The target is an AMIN domain-containing protein from Sulfurospirillum.

Target sequence: MEGNTFKLIDDLSFYINQNEITIFTKDTKVRDFLIADPYKVVVDFKKVNSYATRTLDFKKAPFVSATLGDHDDFYRIAILLDGHYRYDIEAFKGGYIIKLK

Starting nanobody, numbered sequentially along the chain: QVQLQESGGGLVQPGGSLRLSCAASGRTFSIAGEGWFRQAPGKGREFVASIFWRVDFTDYTDSVKGRFTISRDNAKNTMYLQMNNLKPEDTATYYCARARRVRDIGNPDGENHWGQGTQVTVSS

Computed backbone of the complex, before any changes:
């Protein structure tokens, strides 16, 4: 496998290129933030369905894994990082691009 | 240097079907994906469909959902747009585009390589 692409569920996939990870989604982002211990970039989306908790291992430094968590009014994608980074996030036609700094 | 050539346009009655092709030739760079855009006379170029072929993710403008299907044949280096149940409002020149960067896919103002266009006319 060219190990840069990862599918979590239908219509929710990831592409990793160096220090960038792209979230391919048709859903609208509500918020994003960084948490510590361990370091994660968290992105919340408007909920259109109910989702089971799922985890996808990237093994593509600096990106370790992504976990989908279902909440009452949103679902959450938590991207586990291998260390402490700042980040930028931008929208594009296919979803969102996160660039670590 | 990539060169893109659309084909498969034409005149069709409402409810009919057409299949557009976008063949790429020449020296190519790594690309992130491809898309179809259309432009009616006196209007700006608008997004129709995109495919992010590394992840096989597709997106469509609302007015064509359920009627149009974008696909790709990697062996032929050719992208397709199957257009079913065509309507007069689909009348336009259709352009294919290739983007090197993910951020440019589906963006008419992005750093795209553009084809020459093919005319689709839907008339009763």
């Amino acid at each position: 496998m060219e190990g840069n692409t990862f599918k979590l569920i239908d219509d929710l996939s990831f592409y990793i290129n160096q220090n960038e990870i792209t979230i391919f989604t048709k859903d609208t982002k509500v918020r994003d933030f960084l948490i510590a211990d361990p370091y994660k970039v968290v992105v919340d989306f408007k909920k259109v369905n109910s989702y089971a908790t799922r985890t996808l291992d990237f093994k593509k430094a600096p990106f370790v894994s992504a976990t989908l968590g279902d909440h009452d009014d949103f679902y959450r994608i938590a991207i586990l990082l291998d260390g402490h980074y700042r980040y930028d996030i931008e929208a594009f036609k296919g979803g969102y691009i996160i660039k670590l700094k | 240097q990539v060169q893109l050539q659309e084909s498969g346009g034409g005149l069709v009655q409402p409810g009919g079907s057409l299949r557009l092709s976008c063949a790429a030739s020449g020296r190519t760079f790594s690309i992130a994906g491809e898309g179809w855009f259309r432009q009616a006379p006196g209007k700006g170029r608008e997004f129709v469909a995109s495919i992010f072929w590394r992840v096989d993710f597709t997106d469509y403008t609302d007015s064509v959902k359920g009627r149009f299907t974008i696909s790709r044949d990697n062996a032929k280096n050719t992208m397709y747009l199957q257009m079913n149940n065509l309507k007069p409002e689909d009348t336009a020149t259709y352009y294919c585009a290739r983007a090197r960067r993910v951020r440019d896919i589906g963006n008419p103002d992005g750093e795209n390589h553009w084809g020459q266009g093919t005319q689709v006319t839907v008339s009763s």

All structures and binding outcomes here are computed predictions, with no affinity measurements behind them.

## Variant 1: position 30

Q: What happens if we change the nanobody's serine 30 to glycine?

A: This is predicted to weaken binding. Ser30, in the CDR1 loop, has no steady contact with the target, yet with glycine the complex cannot be modelled reliably. Contacts don't explain the loss, though glycine may loosen the loop. The starting design remains the current lead.

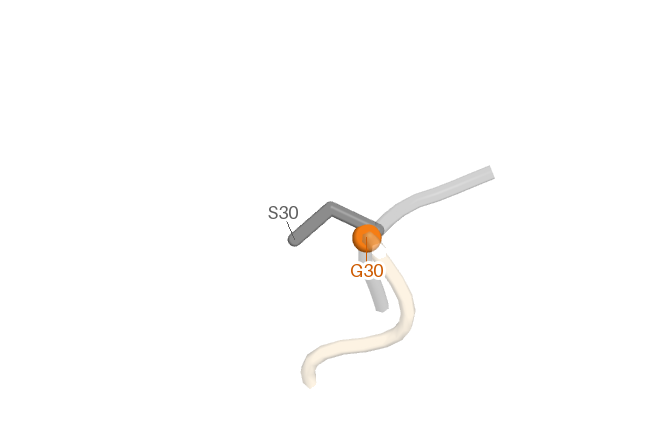
Serine 30 to glycine, with no target residue near enough to draw; close-ups show old side chains in gray, new ones in orange and target residues in blue. Dashes in these pictures mark polar contacts in a single prediction; the description keeps to bonds found in a majority of the models.

## Variant 2: positions 52 and 57

Q: What about phenylalanine 52 to valine together with phenylalanine 57 to tryptophan?

A: The pair gives a predicted loss and is dropped. Both sit in CDR2, where Phe52 rests against the target's Phe24, Phe92 and Gly94, and Phe57 against its Phe24, Thr25, Lys26 and Gly94. The variant's placement is uncertain, and this result alone cannot separate the two changes.

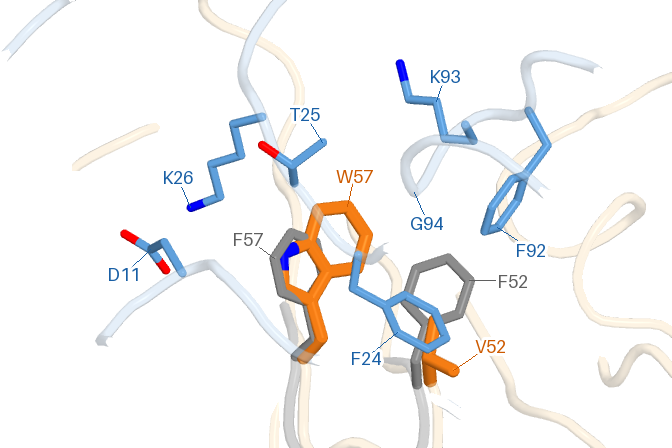
Phenylalanine 52 to valine and phenylalanine 57 to tryptophan, overlaid on the earlier pose near the target's Phe24, Lys26 and Phe92.

## Variant 3: positions 54 and 106

Q: How does arginine 54 to lysine fare alongside glycine 106 to glutamine?

A: The predicted effect is negative, so neither is kept. Arg54 in CDR2 lies against the target's Tyr15, while Gly106 in CDR3 only grazes its Lys93. No dependable binding arrangement emerges. Lysine lacks arginine's flat tip and glutamine restricts the backbone more than glycine, so either could matter.

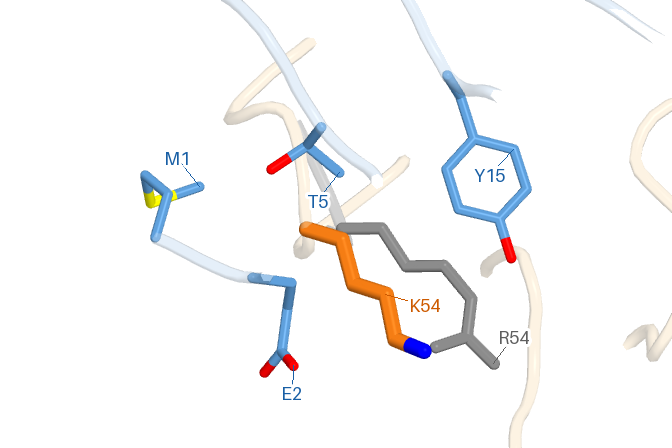
Arginine 54 to lysine, near the target's Thr5 and Tyr15.

## Variant 4: position 102

Q: What does changing valine 102 to proline do?

A: It is expected to reduce affinity and is set aside. Val102 in CDR3 nestles among the target's Tyr15, Thr22, Phe92 and Ile97, a largely hydrophobic patch. Proline leaves the docking uncertain, perhaps because its ring constrains the loop and fills the space differently.

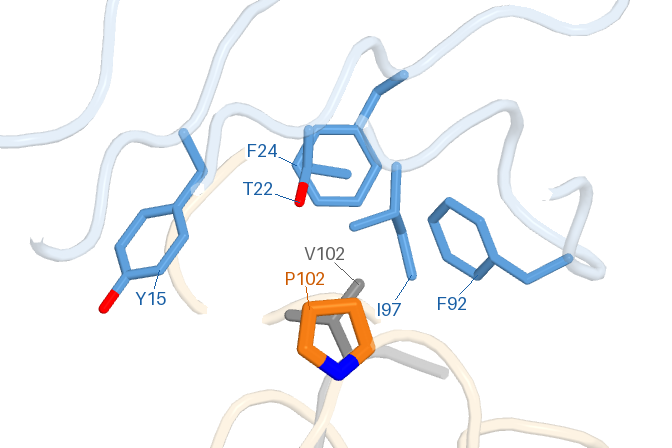
Valine 102 to proline, among the target's Tyr15, Thr22, Phe92 and Ile97.

## Variant 5: position 102

Q: And valine 102 to isoleucine?

A: Predicted binding is about the same, so valine stays. Isoleucine keeps the contacts with the target's Tyr15 and Phe92 but trades Thr22 and Ile97 for Phe24. The patch seems to accept either branched hydrophobic side chain without rewarding the extra carbon.

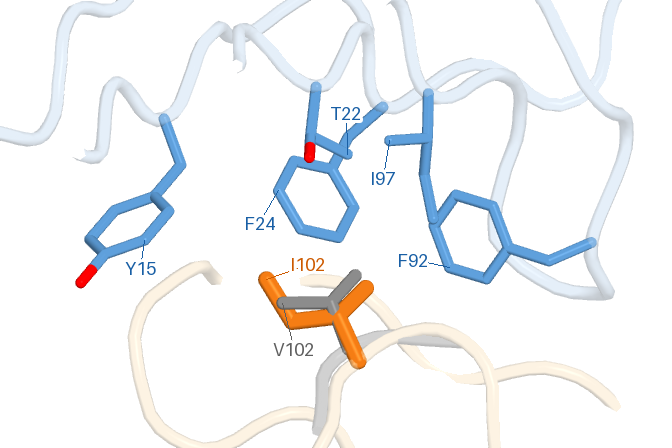
Valine 102 to isoleucine, beside the target's Tyr15, Phe24 and Phe92.

## Variant 6: position 52

Q: What follows from changing phenylalanine 52 to glutamate?

A: A large predicted loss follows, and Phe52 stays. Its ring meets the target's Phe24, Phe92 and Gly94, whereas the glutamate variant finds no convincing fit. Burying a charge against aromatic rings is probably costly, since they poorly replace the water it gives up.

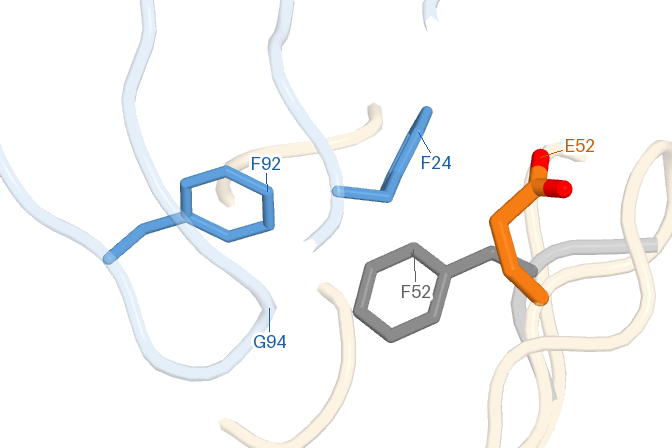
Phenylalanine 52 to glutamate, facing the target's Phe24, Phe92 and Gly94.

## Variant 7: position 54

Q: Does changing arginine 54 to isoleucine make a difference?

A: The predicted effect is roughly neutral, and the current lead stands. Isoleucine keeps arginine's contact with the target's Tyr15 and adds Thr5 and Phe24. The positive charge appears dispensable here, and touching more residues does not automatically help.

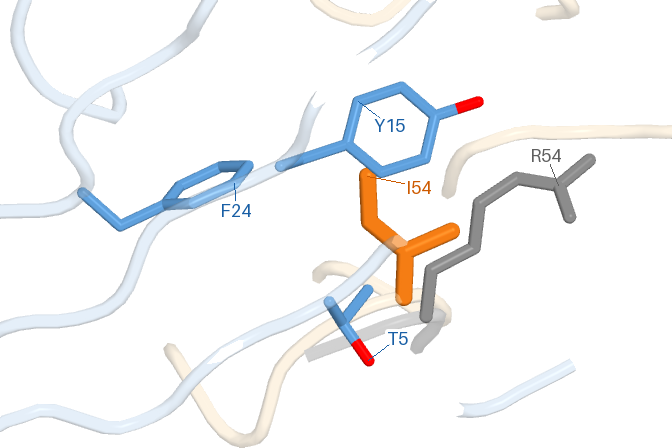
Arginine 54 to isoleucine, beside the target's Thr5, Tyr15 and Phe24.

## Variant 8: positions 29 and 103

Q: What if we combine phenylalanine 29 to serine with arginine 103 to lysine?

A: The combination is predicted to weaken binding and is not kept. Phe29 in CDR1 makes no lasting target contact, but Arg103 in CDR3 forms salt bridges with the target's Glu20 and Glu90. The variant cannot be placed with confidence. Lysine may bridge these acids less well than arginine's forked tip, though neither change is tested alone.

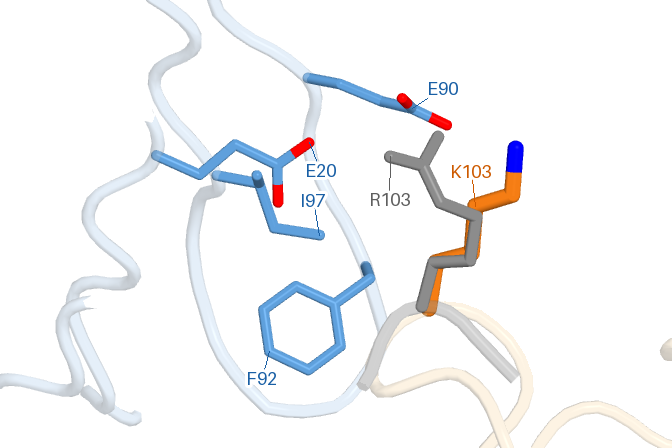
Arginine 103 to lysine, near the target's Glu20 and Glu90.

## Variant 9: position 102

Q: How about valine 102 to glycine?

A: The result is a predicted loss, so valine remains. Glycine has no side chain to set against the target's Tyr15, Thr22, Phe92 and Ile97, and the modelled complex becomes unreliable. Together with proline and isoleucine, this suggests the site prefers a branched hydrophobic residue.

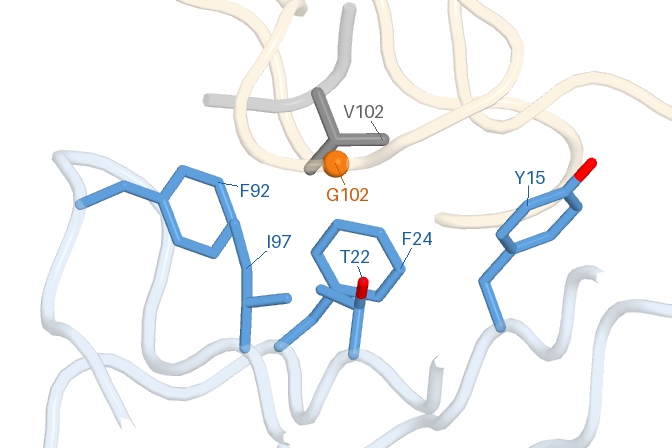
Valine 102 to glycine, among the target's Tyr15, Thr22, Phe92 and Ile97.

## Variant 10: position 105

Q: What comes of changing isoleucine 105 to tyrosine?

A: This is predicted to strengthen binding, and the variant becomes the current lead. Ile105 in CDR3 only brushes the target's Lys93, while tyrosine lies against its Phe24, Phe92 and Gly94. The longer, flat side chain likely reaches an aromatic surface that isoleucine leaves unused.

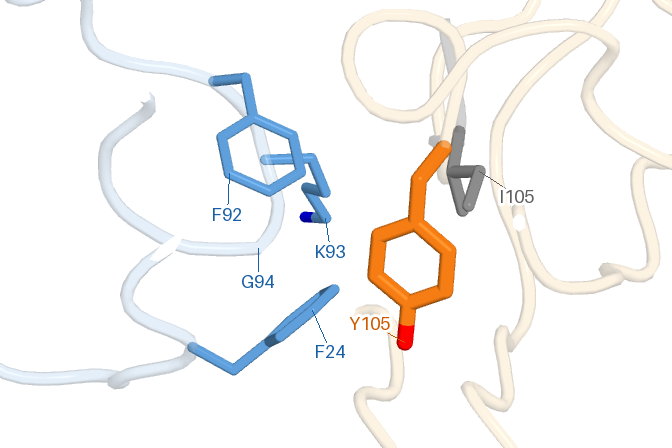
Isoleucine 105 to tyrosine, by the target's Phe24, Phe92, Lys93 and Gly94.

## Variant 11: position 103

Q: What is the effect of arginine 103 to aspartate?

A: It is expected to reduce affinity sharply, so arginine stays. Arg103 pairs with the target's Glu20 and Glu90, and with aspartate no credible complex emerges. Reversing the charge presumably turns attraction into repulsion.

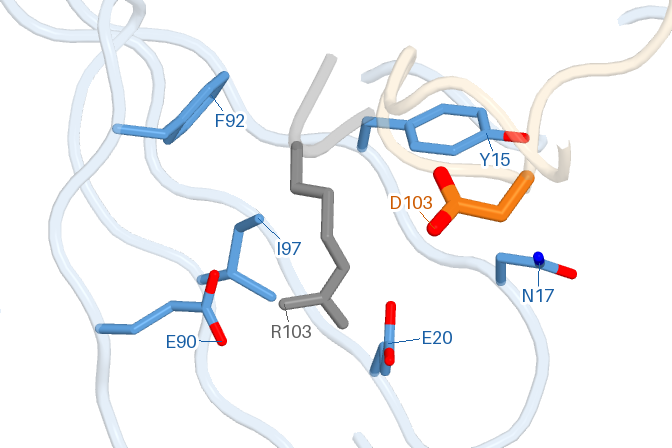
Arginine 103 to aspartate, overlaid on the earlier pose near the target's Glu20 and Glu90.

## Variant 12: position 105

Q: How does tyrosine 105 to valine compare?

A: The predicted effect is negative, and tyrosine is retained. Valine gives up the target's Phe24, Phe92 and Gly94 and merely skims Lys93, as isoleucine did. CDR2 contacts shift too: the nanobody's Phe52 trades Tyr15 for Phe92 and Gly94, its Arg54 trades Thr5 for Tyr15, and its Val55 loses Ser13. These shifts apparently cannot make up for the missing ring.

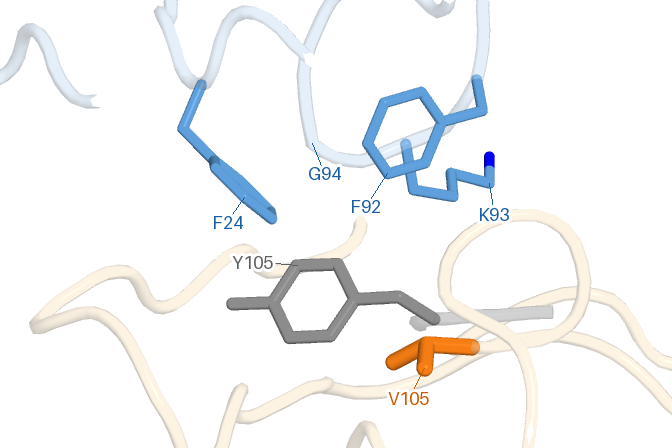
Tyrosine 105 to valine, by the target's Phe24, Phe92, Lys93 and Gly94.

## Variant 13: position 57

Q: What happens with phenylalanine 57 to valine?

A: Binding is predicted to weaken greatly, and the change is dropped. Phe57 spans the target's strand residue Phe24 and loop residues Thr25, Lys26 and Gly94. With valine the docking is in doubt, suggesting that a small hydrophobic side chain cannot cover this surface.

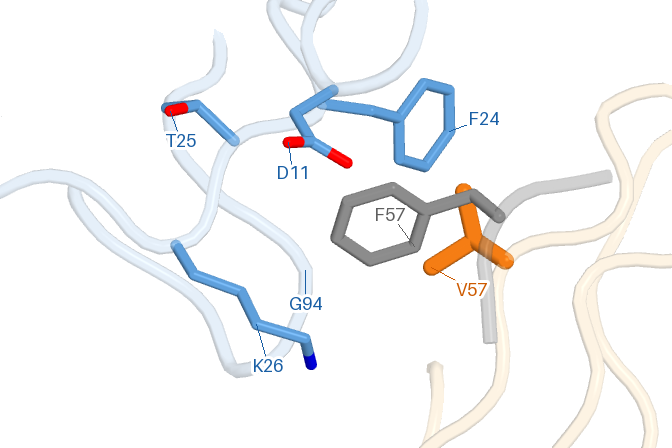
Phenylalanine 57 to valine, near the target's Phe24, Thr25, Lys26 and Gly94.

## Variant 14: position 105

Q: What about tyrosine 105 to proline?

A: This brings a large predicted loss, so Tyr105 stays. The ring that meets the target's Phe24, Phe92 and Gly94 is gone, and no trustworthy arrangement is found. Valine also removes that ring at a smaller predicted cost, so proline may additionally distort CDR3.

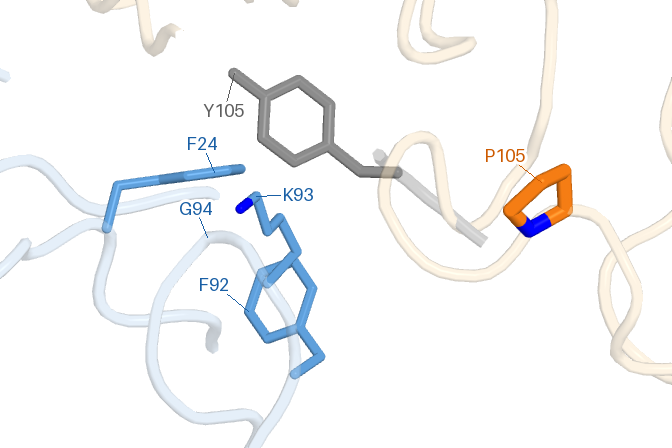
Tyrosine 105 to proline, overlaid on the earlier pose near the target's Phe24, Phe92 and Gly94.

## Variant 15: position 57

Q: Where does phenylalanine 57 to threonine take the design?

A: The predicted effect is strongly negative, and the current lead is unchanged. The model cannot settle on a position for this variant. Threonine is about valine's size, and its hydroxyl seems no substitute for a broad ring against the target's Phe24, Thr25, Lys26 and Gly94.

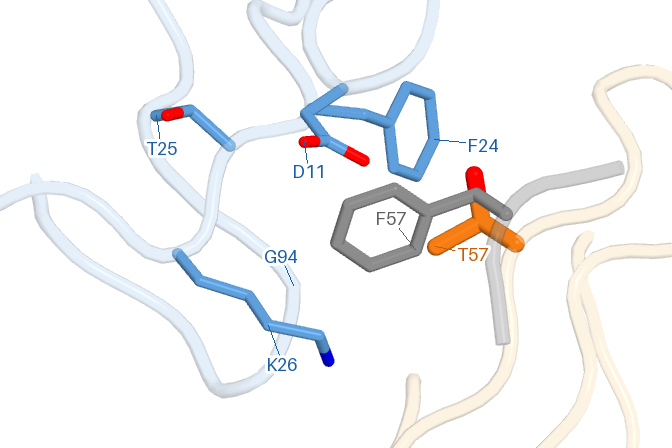
Phenylalanine 57 to threonine, near the target's Phe24, Thr25, Lys26 and Gly94.

## Variant 16: positions 57 and 59

Q: What if phenylalanine 57 to aspartate comes with aspartate 59 to tryptophan?

A: Together they are expected to reduce affinity greatly, and both are discarded. The Phe57 ring is lost, while Asp59, a CDR2 residue in light contact with the target's Lys26 and Lys93, becomes bulky and neutral. The resulting complex is uncertain. Earlier results make position 57 a suspect, but position 59 may contribute.

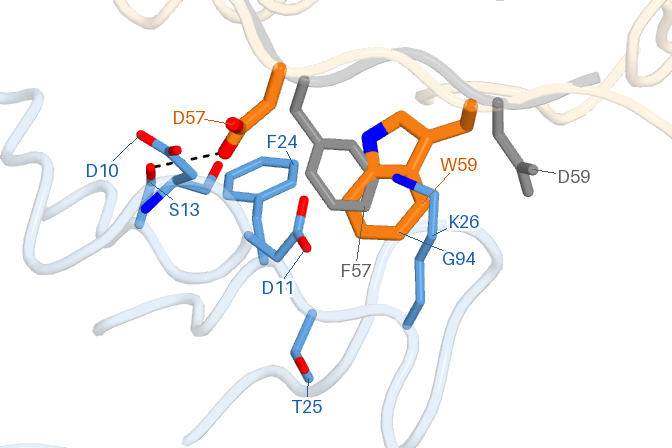
Phenylalanine 57 to aspartate and aspartate 59 to tryptophan, near the target's Asp11, Phe24 and Lys26.

## Variant 17: position 57

Q: What does phenylalanine 57 to tryptophan do by itself?

A: It gives a large predicted gain and becomes the current lead. Tryptophan keeps the target's Phe24, Thr25 and Lys26, and reaches Asp11 instead of Gly94. The nanobody's Asp59 now forms a salt bridge with Lys26 and leans on Lys93. Its Tyr105 trades Phe24 for Lys93, and its Arg54 eases off Thr5.

The larger ring probably covers this surface better and helps seat its neighbours. That points to valine 52 as the problem in variant 2, although that variant also lacked Tyr105.

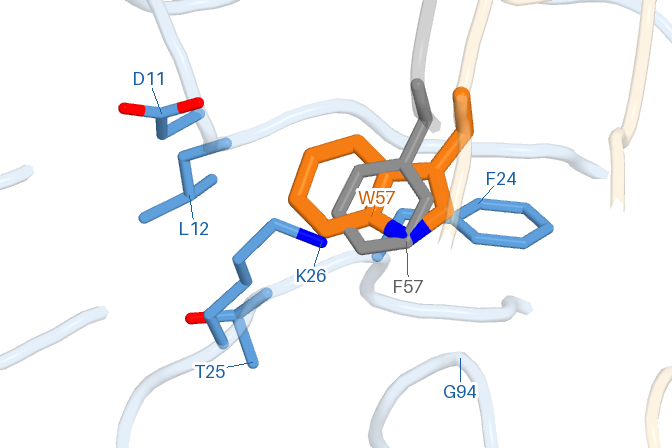
Phenylalanine 57 to tryptophan, beside the target's Asp11, Phe24, Thr25 and Lys26.

## Variant 18: positions 29 and 54

Q: How does phenylalanine 29 to serine fare with arginine 54 to glutamate?

A: The pair is expected to enhance affinity, and both changes are carried forward. Neither residue at position 29 holds a steady target contact, and Glu54, like Arg54 in the preceding lead, only grazes the target's Thr5 and Tyr15. The contacts don't explain the gain, and neither change can be credited alone.

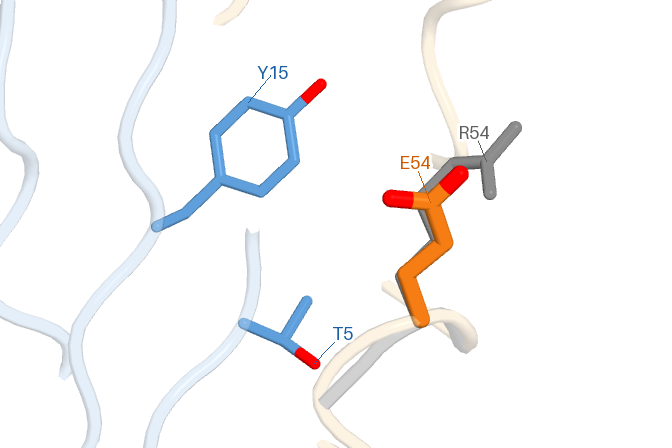
Arginine 54 to glutamate, near the target's Thr5 and Tyr15.

## What this target wants

The best design carries phenylalanine 29 to serine, arginine 54 to glutamate, phenylalanine 57 to tryptophan and isoleucine 105 to tyrosine. It is predicted to bind far better than the start, and its interface is modelled with confidence.

Final sequence: QVQLQESGGGLVQPGGSLRLSCAASGRTSSIAGEGWFRQAPGKGREFVASIFWEVDWTDYTDSVKGRFTISRDNAKNTMYLQMNNLKPEDTATYYCARARRVRDYGNPDGENHWGQGTQVTVSS

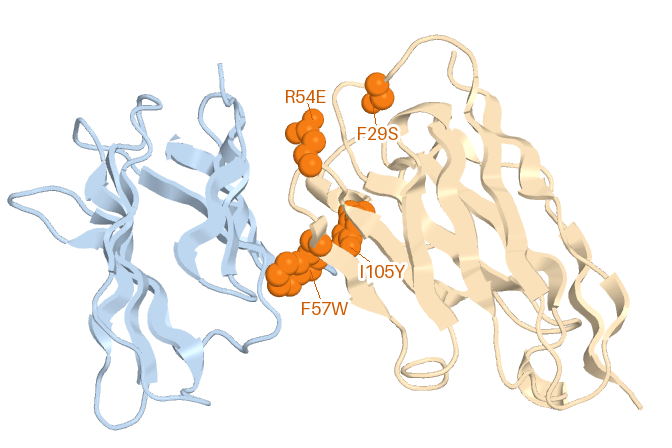
The whole final complex, with the target in pale blue, the nanobody in pale orange and side chains that differ from the start as orange spheres.

The predictions favor aromatic side chains at three nanobody positions: Trp57 against the target's Asp11, Phe24, Thr25 and Lys26, Tyr105 against its Phe92, Lys93 and Gly94, and Phe52 against its Tyr15 and Phe24. Position 102 suits valine or isoleucine in the patch around the target's Tyr15 and Phe92.

Charge pairing complements this packing, with the nanobody's Arg103 bridging to the target's Glu90, and its Asp59 to Lys26. Other supporting contacts are never varied: framework Phe47 meets the target's Lys93, Val55 meets its Thr5 and Phe24, and Thr58 makes a backbone hydrogen bond to Lys26. Position 54 appears more tolerant.

The predictions argue against small side chains at 57 or 105, acidic ones at 52 or 103, proline at 102 or 105, and glycine at 30 or 102.